# Mutating a helical minibinder against a Micromonospora I36 protein

The target is a Micromonospora protein from peptidase inhibitor family I36, possibly a single domain of it. The site consists mostly of loops, with a few strand residues alongside, and an 85-residue minibinder meets it through helices 1 and 3.

Target sequence: MIKGKLTTRIGALASAFALVAGAQLATATPASAAFDGNCGSGELCLFFNVSYSGGMADFGGNISNYTSYNFYGTVHNLNDNSASGKNYSSFQDVHMHEHANYGGSGLEFNPNQWRSNLGASWTNRGSSHRW

Starting binder: DSEEEYRRRNRAKMVARMKKFMENELPDLKSAASEIALREAAKELSPILSLPSSSLSSEKHNEALLRSVRIFERELEKARKKQQQ

Here is the predicted structure of the unmutated complex.
């Protein structure tokens, strides 16, 4: 009785490994980041102040309009307010744009590129990004 | 056109980087069950990585591809952390 149920559960777990891998690929959130305040693999992380400080926002997908987000745990809106950033993807470039909807000039973050200061040209100018 | 060109160009760069990683680094990752999930994620990605660059410009396929890559990156991170224990 218990042995049969355990064997069935073990078989289901083995199938769940294959299905979970496939299901995770199928059910992954396509557009929005895990906005949890931690910079994870495959995310762009933006910071209110230089040197990766003052509050963070992290994103795994494209964001067409930064006005919908604040830096985590702060009252500071993300739009036109980032001063540093990190690209934690090992494979993808990401481009931050000066206007919503990927408009205007872009600033590229290469794979694993960290920018401790976006500089006079890009500090407090980012409004969207796309991978 | 700039959006389709952007997607095609940047997806091609990403695919090239992932192919290189899968050929040169992925075989050296050795461990238990966490690598099974990573290998399954890699097997799900391989057909997509073989698509021509013109197929990568579709907005619908672009979203699915980016989602699949993020899942692979997360499984890779888990596998690396387990190897460091």
């Amino acid at each position: 009785m218990i042995k049969g149920k355990l064997t069935t559960r073990i078989g289901a777990l083995a199938s769940a490994f294959a299905l979970v891998a496939g299901a995770q690929l199928a059910t992954a959130t396509p557009a929005s980041a895990a906005f949890d305040g931690n910079c994870g693999s495959g995310e762009l992380c933006l910071f209110f102040n230089v040197s990766y400080s003052g509050g963070m926002a992290d994103f795994g997908g494209n964001i067409s309009n930064y006005t919908s987000y604040n830096f985590y745990g702060t009252v500071h809106n993300l739009n036109d307010n980032s001063a540093s950033g990190k690209n934690y993807s090992s494979f993808q470039d990401v481009h931050m744009h000066e206007h919503a909807n990927y408009g205007g000039s872009g600033l590229e973050f290469n794979p694993n590129q960290w920018r401790s200061n976006l500089g006079a040209s890009w500090t407090n100018r980012g409004s969207s990004h796309r991978w | 056109d700039s959006e389709e060109e952007y997607r095609r160009r940047n997806r091609a760069k990403m695919v090239a980087r992932m192919k290189k990683f899968m050929e040169n680094e992925l075989p050296d990752l050795k461990s238990a069950a966490s690598e099974i999930a990573l290998r399954e994620a890699a097997k799900e990605l391989s057909p997509i990585l073989s698509l021509p660059s013109s197929s990568l410009s579709s907005e619908k396929h672009n979203e699915a591809l980016l989602r699949s890559v993020r899942i692979f990156e997360r499984e890779l991170e888990k596998a690396r952390k387990k190897q460091q224990q």

Every structure and binding outcome here is computed, and nothing has been measured. Each candidate is made from the best design so far, called the template, and compared with it. Mutations are always in the binder.

## A32S

Ala32, in helix 2, has no stable contact with the target. With serine there, predicted binding is improved, and this candidate becomes the template. Ser32 makes no stable contact either, but the pose shifts and binder Asn10 gains a hydrogen bond to the backbone of target Asp93. Any benefit is probably indirect.

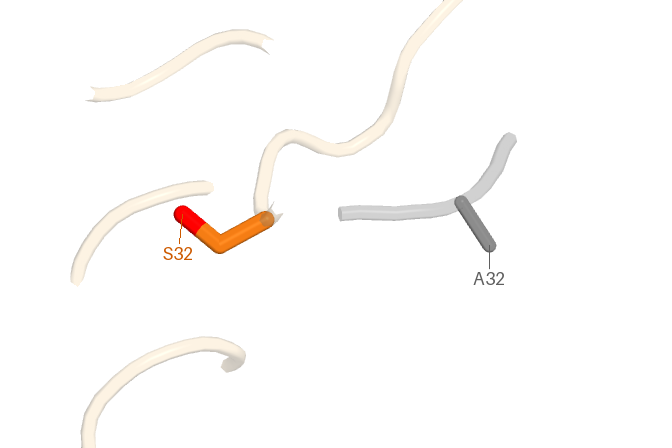
A32S, with no target residue near enough to draw; close-ups show old side chains in gray, new ones in orange and target residues in blue. Each close-up shows one of several predicted models, with close polar atoms joined by dashes; the text counts only contacts that most of the models share.

## N10Y

Asn10, in helix 1, makes that new bond to target Asp93. The tyrosine candidate ranks far worse and has no reliable pose. A large ring may not fit where the small amide sits.

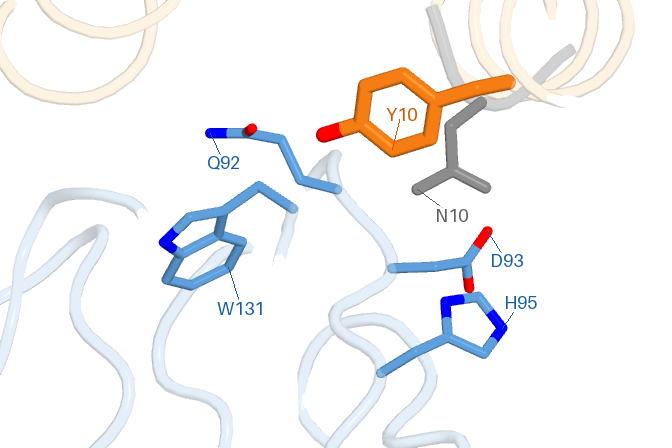
N10Y with target Gln92, Asp93, His95 and Trp131.

## F21T, R70E and E73Q

Phe21, in helix 1, rests against target Phe91. In helix 3, Arg70 contacts target Gly60 and hydrogen-bonds to its backbone, while Glu73 bonds to target Ser89 and the Ser90 backbone and touches Phe91.

Predicted affinity is much lower. Thr21 still touches Phe91, Glu70 loses its hold, and Gln73 bonds to target Ser41 and the backbones of Tyr88 and Ser90. Plentiful hydrogen bonds evidently don't guarantee a good result, though no single mutation can be blamed.

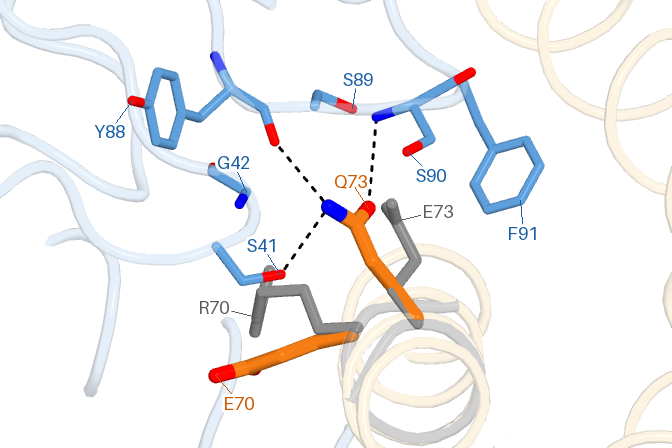
E73Q and R70E with target Ser41, Tyr88, Ser89, Ser90 and Phe91.

## K13A, M18A and E73D

In helix 1, Lys13 forms salt bridges with target Asp93 and Glu108, and Met18 leans on target Phe91. Glu73 holds the target's Ser89 and Ser90. This candidate is expected to be a much weaker binder, and its placement is uncertain. Lost charge pairing, reduced nonpolar surface and a shorter acid could all contribute.

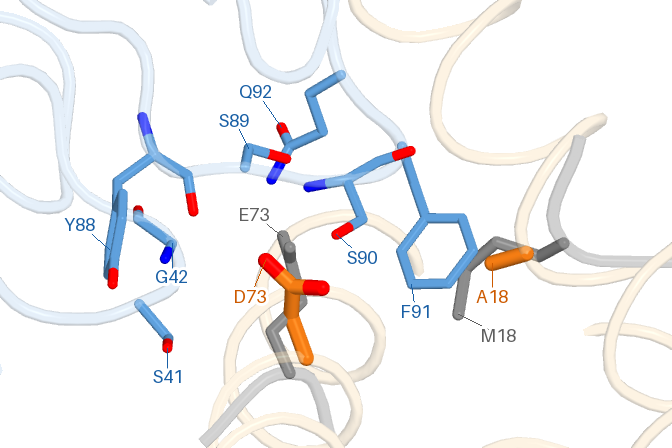
E73D and M18A with target Ser89, Ser90 and Phe91.

## R17N, F72Y and E73R

Arg17, in helix 1, pairs with target Asp93, bonds to the Phe91 backbone and lies against Phe91 and Pro111. Phe72, in helix 3, also contacts target Phe91, and Glu73 bonds to the neighboring serines. Predicted binding is sharply reduced, with no dependable pose. All three mutations disturb the surroundings of one target loop, so their effects can't be separated.

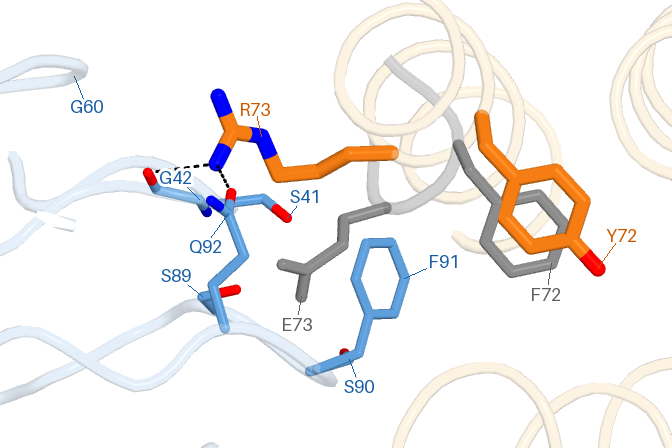
E73R and F72Y with target Ser89, Ser90, Phe91 and Gln92.

## Y6Q

Tyr6, in helix 1, lies against target His95, Arg130 and Trp131, hydrogen-bonding to His95 and the Arg130 backbone. Glutamine ranks worse.

Gln6 makes no lasting contact. In the shifted pose, binder Lys13 loses both salt bridges, and binder Arg7 reaches the target's Trp131 backbone but approaches the like-charged Arg130. The tyrosine probably anchors this end of the helix.

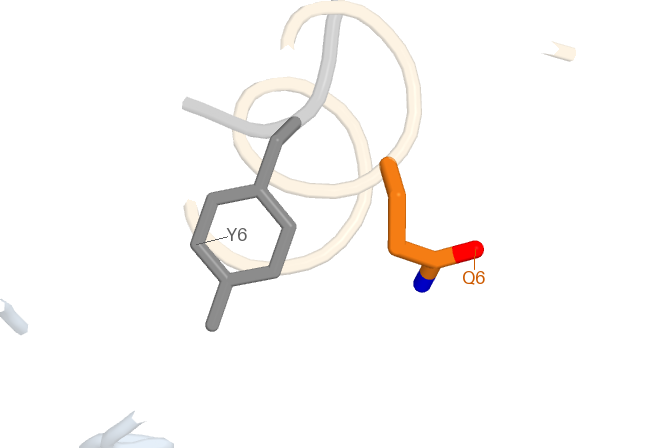
Y6Q, with no target residue close enough to be drawn.

## A37L

Ala37, in helix 2, makes no persistent target contact. Predicted binding is essentially unchanged with leucine, so the template stays. Leu37 finds no steady partner either. The pose shifts and binder Asn10 loses its bond to target Asp93, which suggests that bond is not essential.

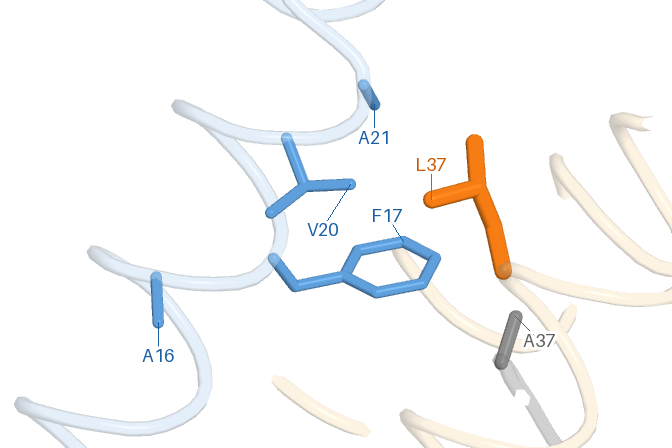
A37L with target Ala16, Phe17, Val20 and Ala21.

## L66N

Leu66, in helix 3, only grazes target Gln92 and Trp131. The asparagine candidate has lower predicted affinity. Asn66 just brushes Gln92, and a new hydrogen bond from binder Arg11 to that target residue doesn't compensate. A nonpolar side chain may suit the spot beside the tryptophan better.

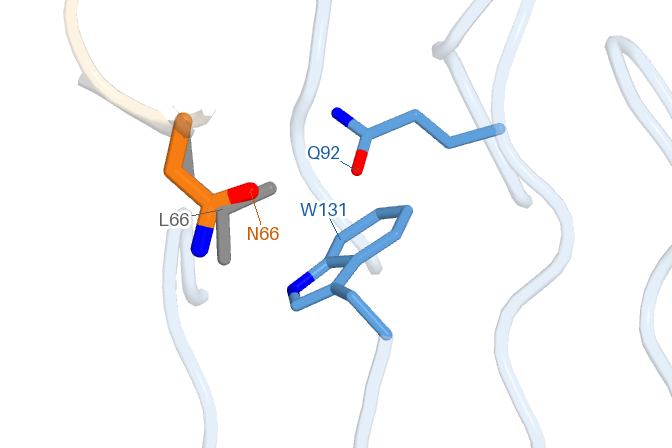
L66N with target Gln92 and Trp131.

## K13Y, M18A and E44K

Lys13 pairs with target Asp93 and Glu108, Met18 touches target Phe91, and Glu44, in helix 2, has no regular partner on the target. The combination ranks far worse and yields no trustworthy pose. Tyrosine cannot replace lysine's charge, but M18A appears in both candidates that mutate Lys13, so the cause stays ambiguous.

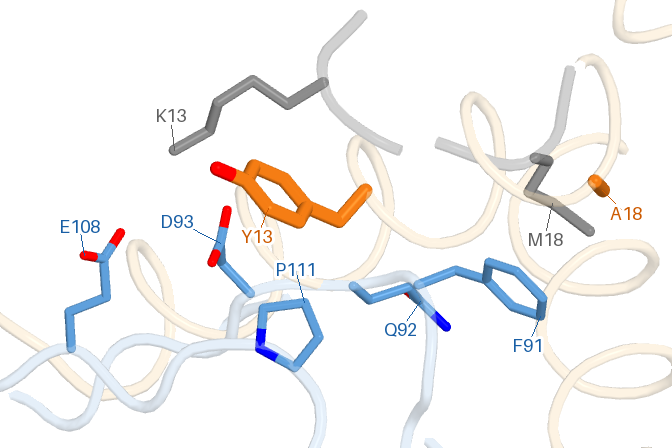
K13Y and M18A with target Phe91, Asp93 and Glu108.

## R17Y

Arg17 combines packing against target Phe91 and Pro111 with a backbone hydrogen bond and the Asp93 salt bridge. With tyrosine, predicted affinity is much lower. Tyr17 keeps the packing but loses both polar interactions, so filling the space appears insufficient.

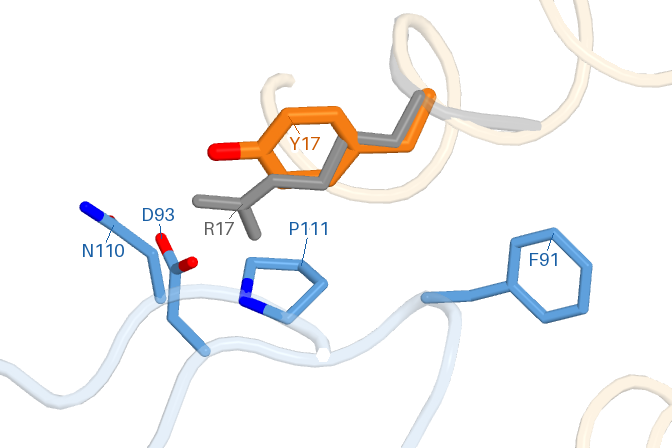
R17Y with target Phe91, Asp93 and Pro111.

## R17I, E75N and K78Q

Arg17 grips target Phe91, Asp93 and Pro111, whereas Glu75 and Lys78, in helix 3, have no stable target contacts. A much weaker binder is expected, and no reliable pose emerges. R17I is the likeliest cause, since isoleucine's side chain offers neither charge nor hydrogen bonds, but it isn't isolated here.

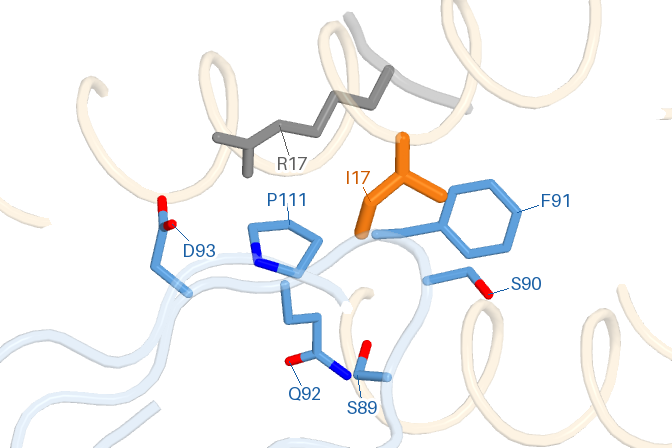
R17I with target Phe91, Asp93 and Pro111.

## E73R

Glu73 hydrogen-bonds to target Ser89 and the Ser90 backbone. Arginine alone at this position ranks far worse, leaving the pose unresolved. A carboxylate can accept bonds from hydroxyls and backbone NH groups. Arginine is a bulkier donor of opposite charge, probably a poor match for this loop.

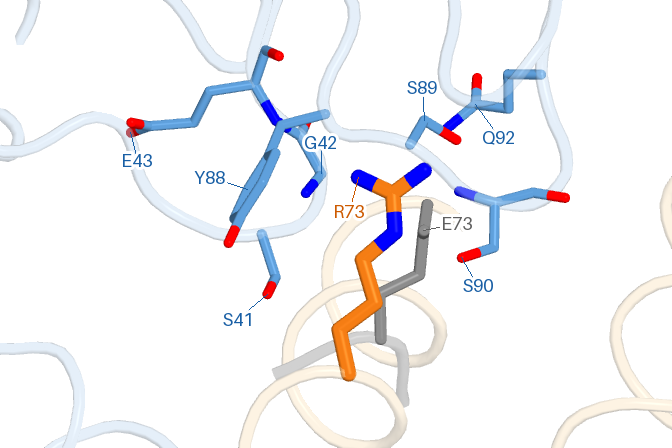
E73R with target Ser41, Ser89 and Ser90.

## R17K

Arg17 reaches both target Asp93 and the Phe91 backbone. Predicted binding is greatly reduced with lysine, and the binder has no convincing placement. Positive charge alone is therefore not enough. Arginine's flat guanidinium group can likely serve both partners in a way that lysine's single amine cannot.

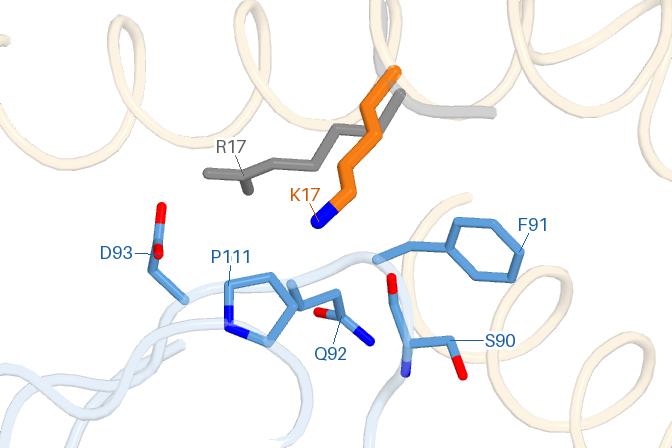
R17K with target Phe91, Asp93 and Pro111.

## Y6F, R70E and R74P

Tyr6 bonds to target His95 and the Arg130 backbone, Arg70 holds target Gly60, and Arg74, in helix 3, skims target Ser41 and Glu43. This candidate ranks far worse.

Phe6 still packs against His95 and Arg130 but loses its hydrogen bonds and the Trp131 contact. Glu70 and Pro74 hardly reach the target, and proline may also distort the helix. New bonds elsewhere, including binder Arg80 to target Ser90, don't make up the difference.

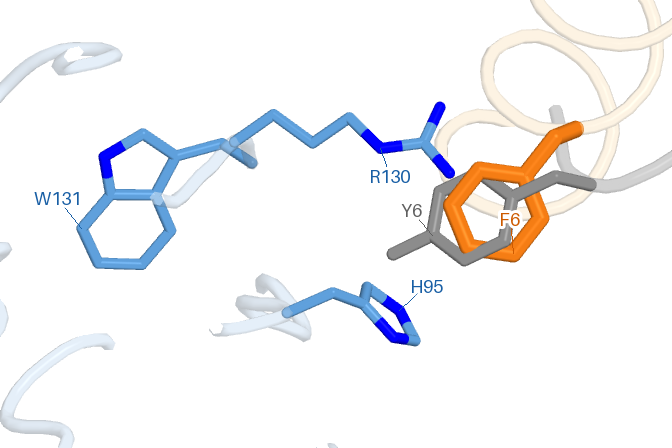
Y6F with target His95, Arg130 and Trp131.

## E3D, M14N and R74K

In helix 1, Glu3 pairs with target Arg130, and Met14 lies against target Phe91 and Gln92. Arg74 lightly touches target Ser41 and Glu43. Predicted affinity is far lower.

Asp3 keeps the salt bridge and Lys74 remains marginal. Asn14 gains a bond to the target's Asp93 backbone but leaves Phe91, while binder Tyr6 slips off target Arg130 and Trp131. The lost packing is a plausible cause, though M14N isn't tested alone.

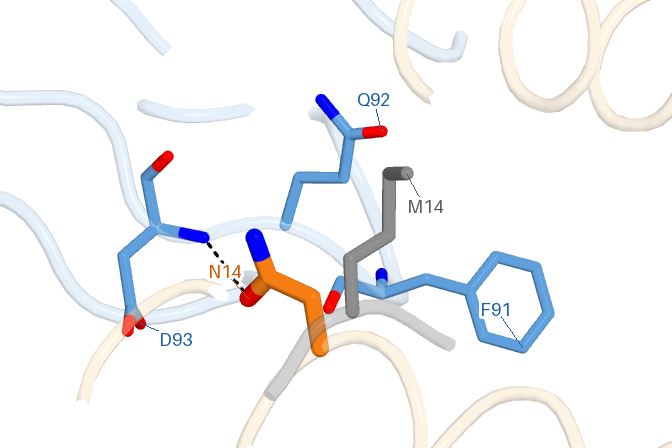
M14N with target Phe91, Gln92 and Asp93.

## R17K, F21L and R74K

Arg17 and Phe21 both contact target Phe91, while Arg74 sits at the fringe near target Ser41. These conservative mutations give a candidate expected to be a much weaker binder, with no credible pose. R17K does that by itself, so little can be learned about the other two.

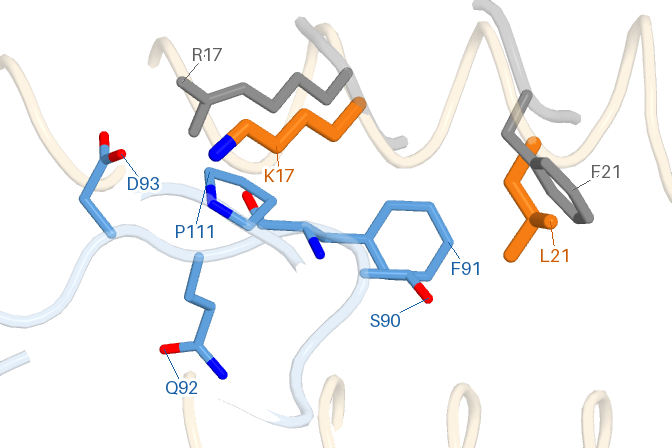
R17K and F21L with target Phe91, Asp93 and Pro111.

## L66T

Leu66 makes only glancing contact with target Gln92 and Trp131. Threonine reduces predicted binding, even though Thr66 bonds to Gln92 and packs against Trp131 in the shifted pose. Those contacts don't explain the result. Like asparagine, threonine is more polar than leucine and less favorable in a helix, which may matter.

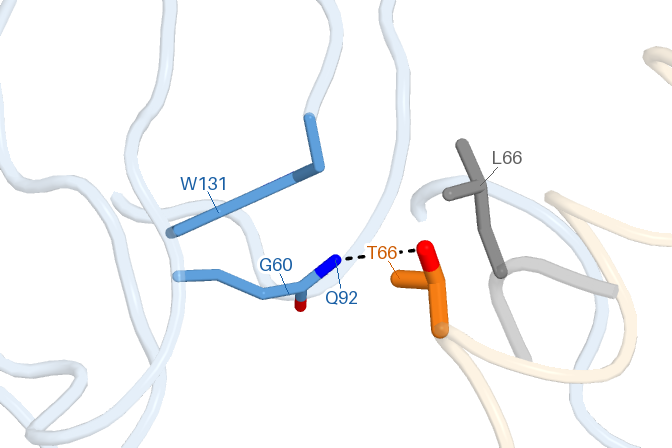
L66T with target Gly60, Gln92 and Trp131.

## N10T, F72L and E73S

Asn10 bonds to the backbone of target Asp93, Phe72 contacts target Phe91, and Glu73 holds target Ser89 and Ser90. The candidate ranks worse.

Thr10 merely brushes target His95, and Ser73 bonds only to target Ser41, through its own backbone. Leu72 stays on Phe91, joined by binder Val69. That retained packing may explain why the drop is smaller than in the other candidates that mutate Glu73.

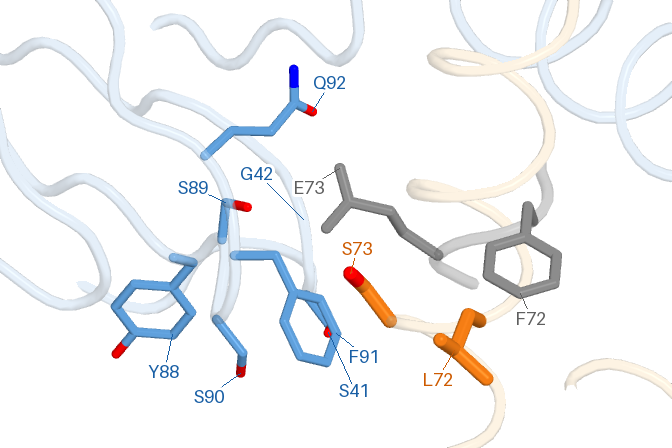
E73S and F72L with target Ser41, Ser89, Ser90 and Phe91.

## A64K, L66F and V69M

All three positions are in helix 3. Ala64 has no steady target contact, Leu66 grazes target Gln92 and Trp131, and Val69 rests on target Gln92. This candidate is expected to be a stronger binder and becomes the template.

Phe66 lies against target Gly61, Asn62 and Trp131, Met69 reaches target Phe91, and Lys64 stays off the interface. As the pose adjusts, binder Asn10 meets target Trp131, binder Glu73 meets target Ser41, and binder Arg80 bonds to target Ser90. Larger nonpolar side chains probably fill the interface better, but the credit belongs to the set.

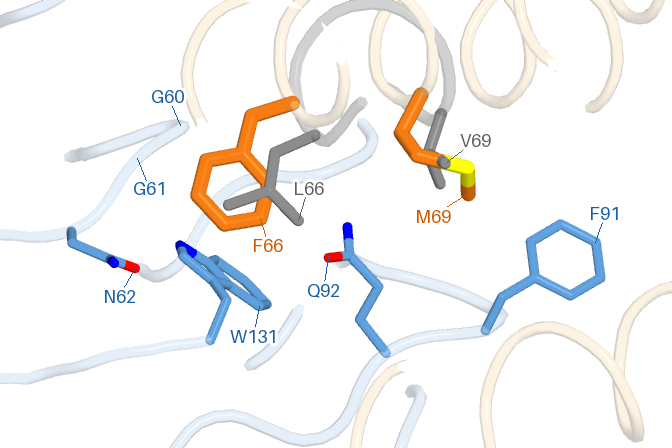
L66F and V69M with target Gly61, Asn62, Phe91 and Trp131.

## The resulting design and the target's preferences

The best design carries A32S, A64K, L66F and V69M. It ranks far better than the starting binder, and its interface is predicted with confidence.

Final binder: DSEEEYRRRNRAKMVARMKKFMENELPDLKSSASEIALREAAKELSPILSLPSSSLSSEKHNEKLFRSMRIFERELEKARKKQQQ

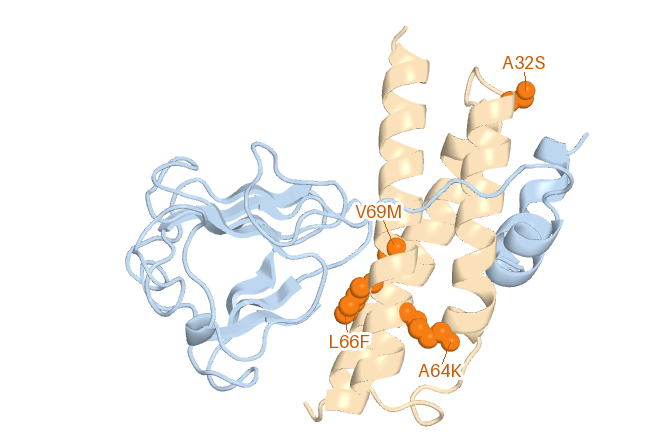
The final complex, with the target in pale blue, the binder in pale orange and the mutated side chains as orange spheres.

The predictions favor a nonpolar cradle around target Phe91, built from binder Met14, Met18, Phe21, Met69, Phe72 and Leu76. Beside target Trp131, they favor a large nonpolar residue at binder position 66 and tyrosine at position 6, which also bonds to target His95.

Among the polar contacts, single mutations most clearly support binder Arg17, facing target Asp93 and the Phe91 backbone, and binder Glu73, facing target Ser89 and Ser90. Binder Lys13 beside the target's two acids and binder Arg70 at target Gly60 also look worth keeping, though they are only mutated in combinations.

The predictions argue against replacing Arg17, even with lysine, and against arginine at 73, tyrosine at 10, glutamine at 6 or small polar residues at 66. They favor adding nonpolar contact while leaving the charged and hydrogen-bonding anchors in place.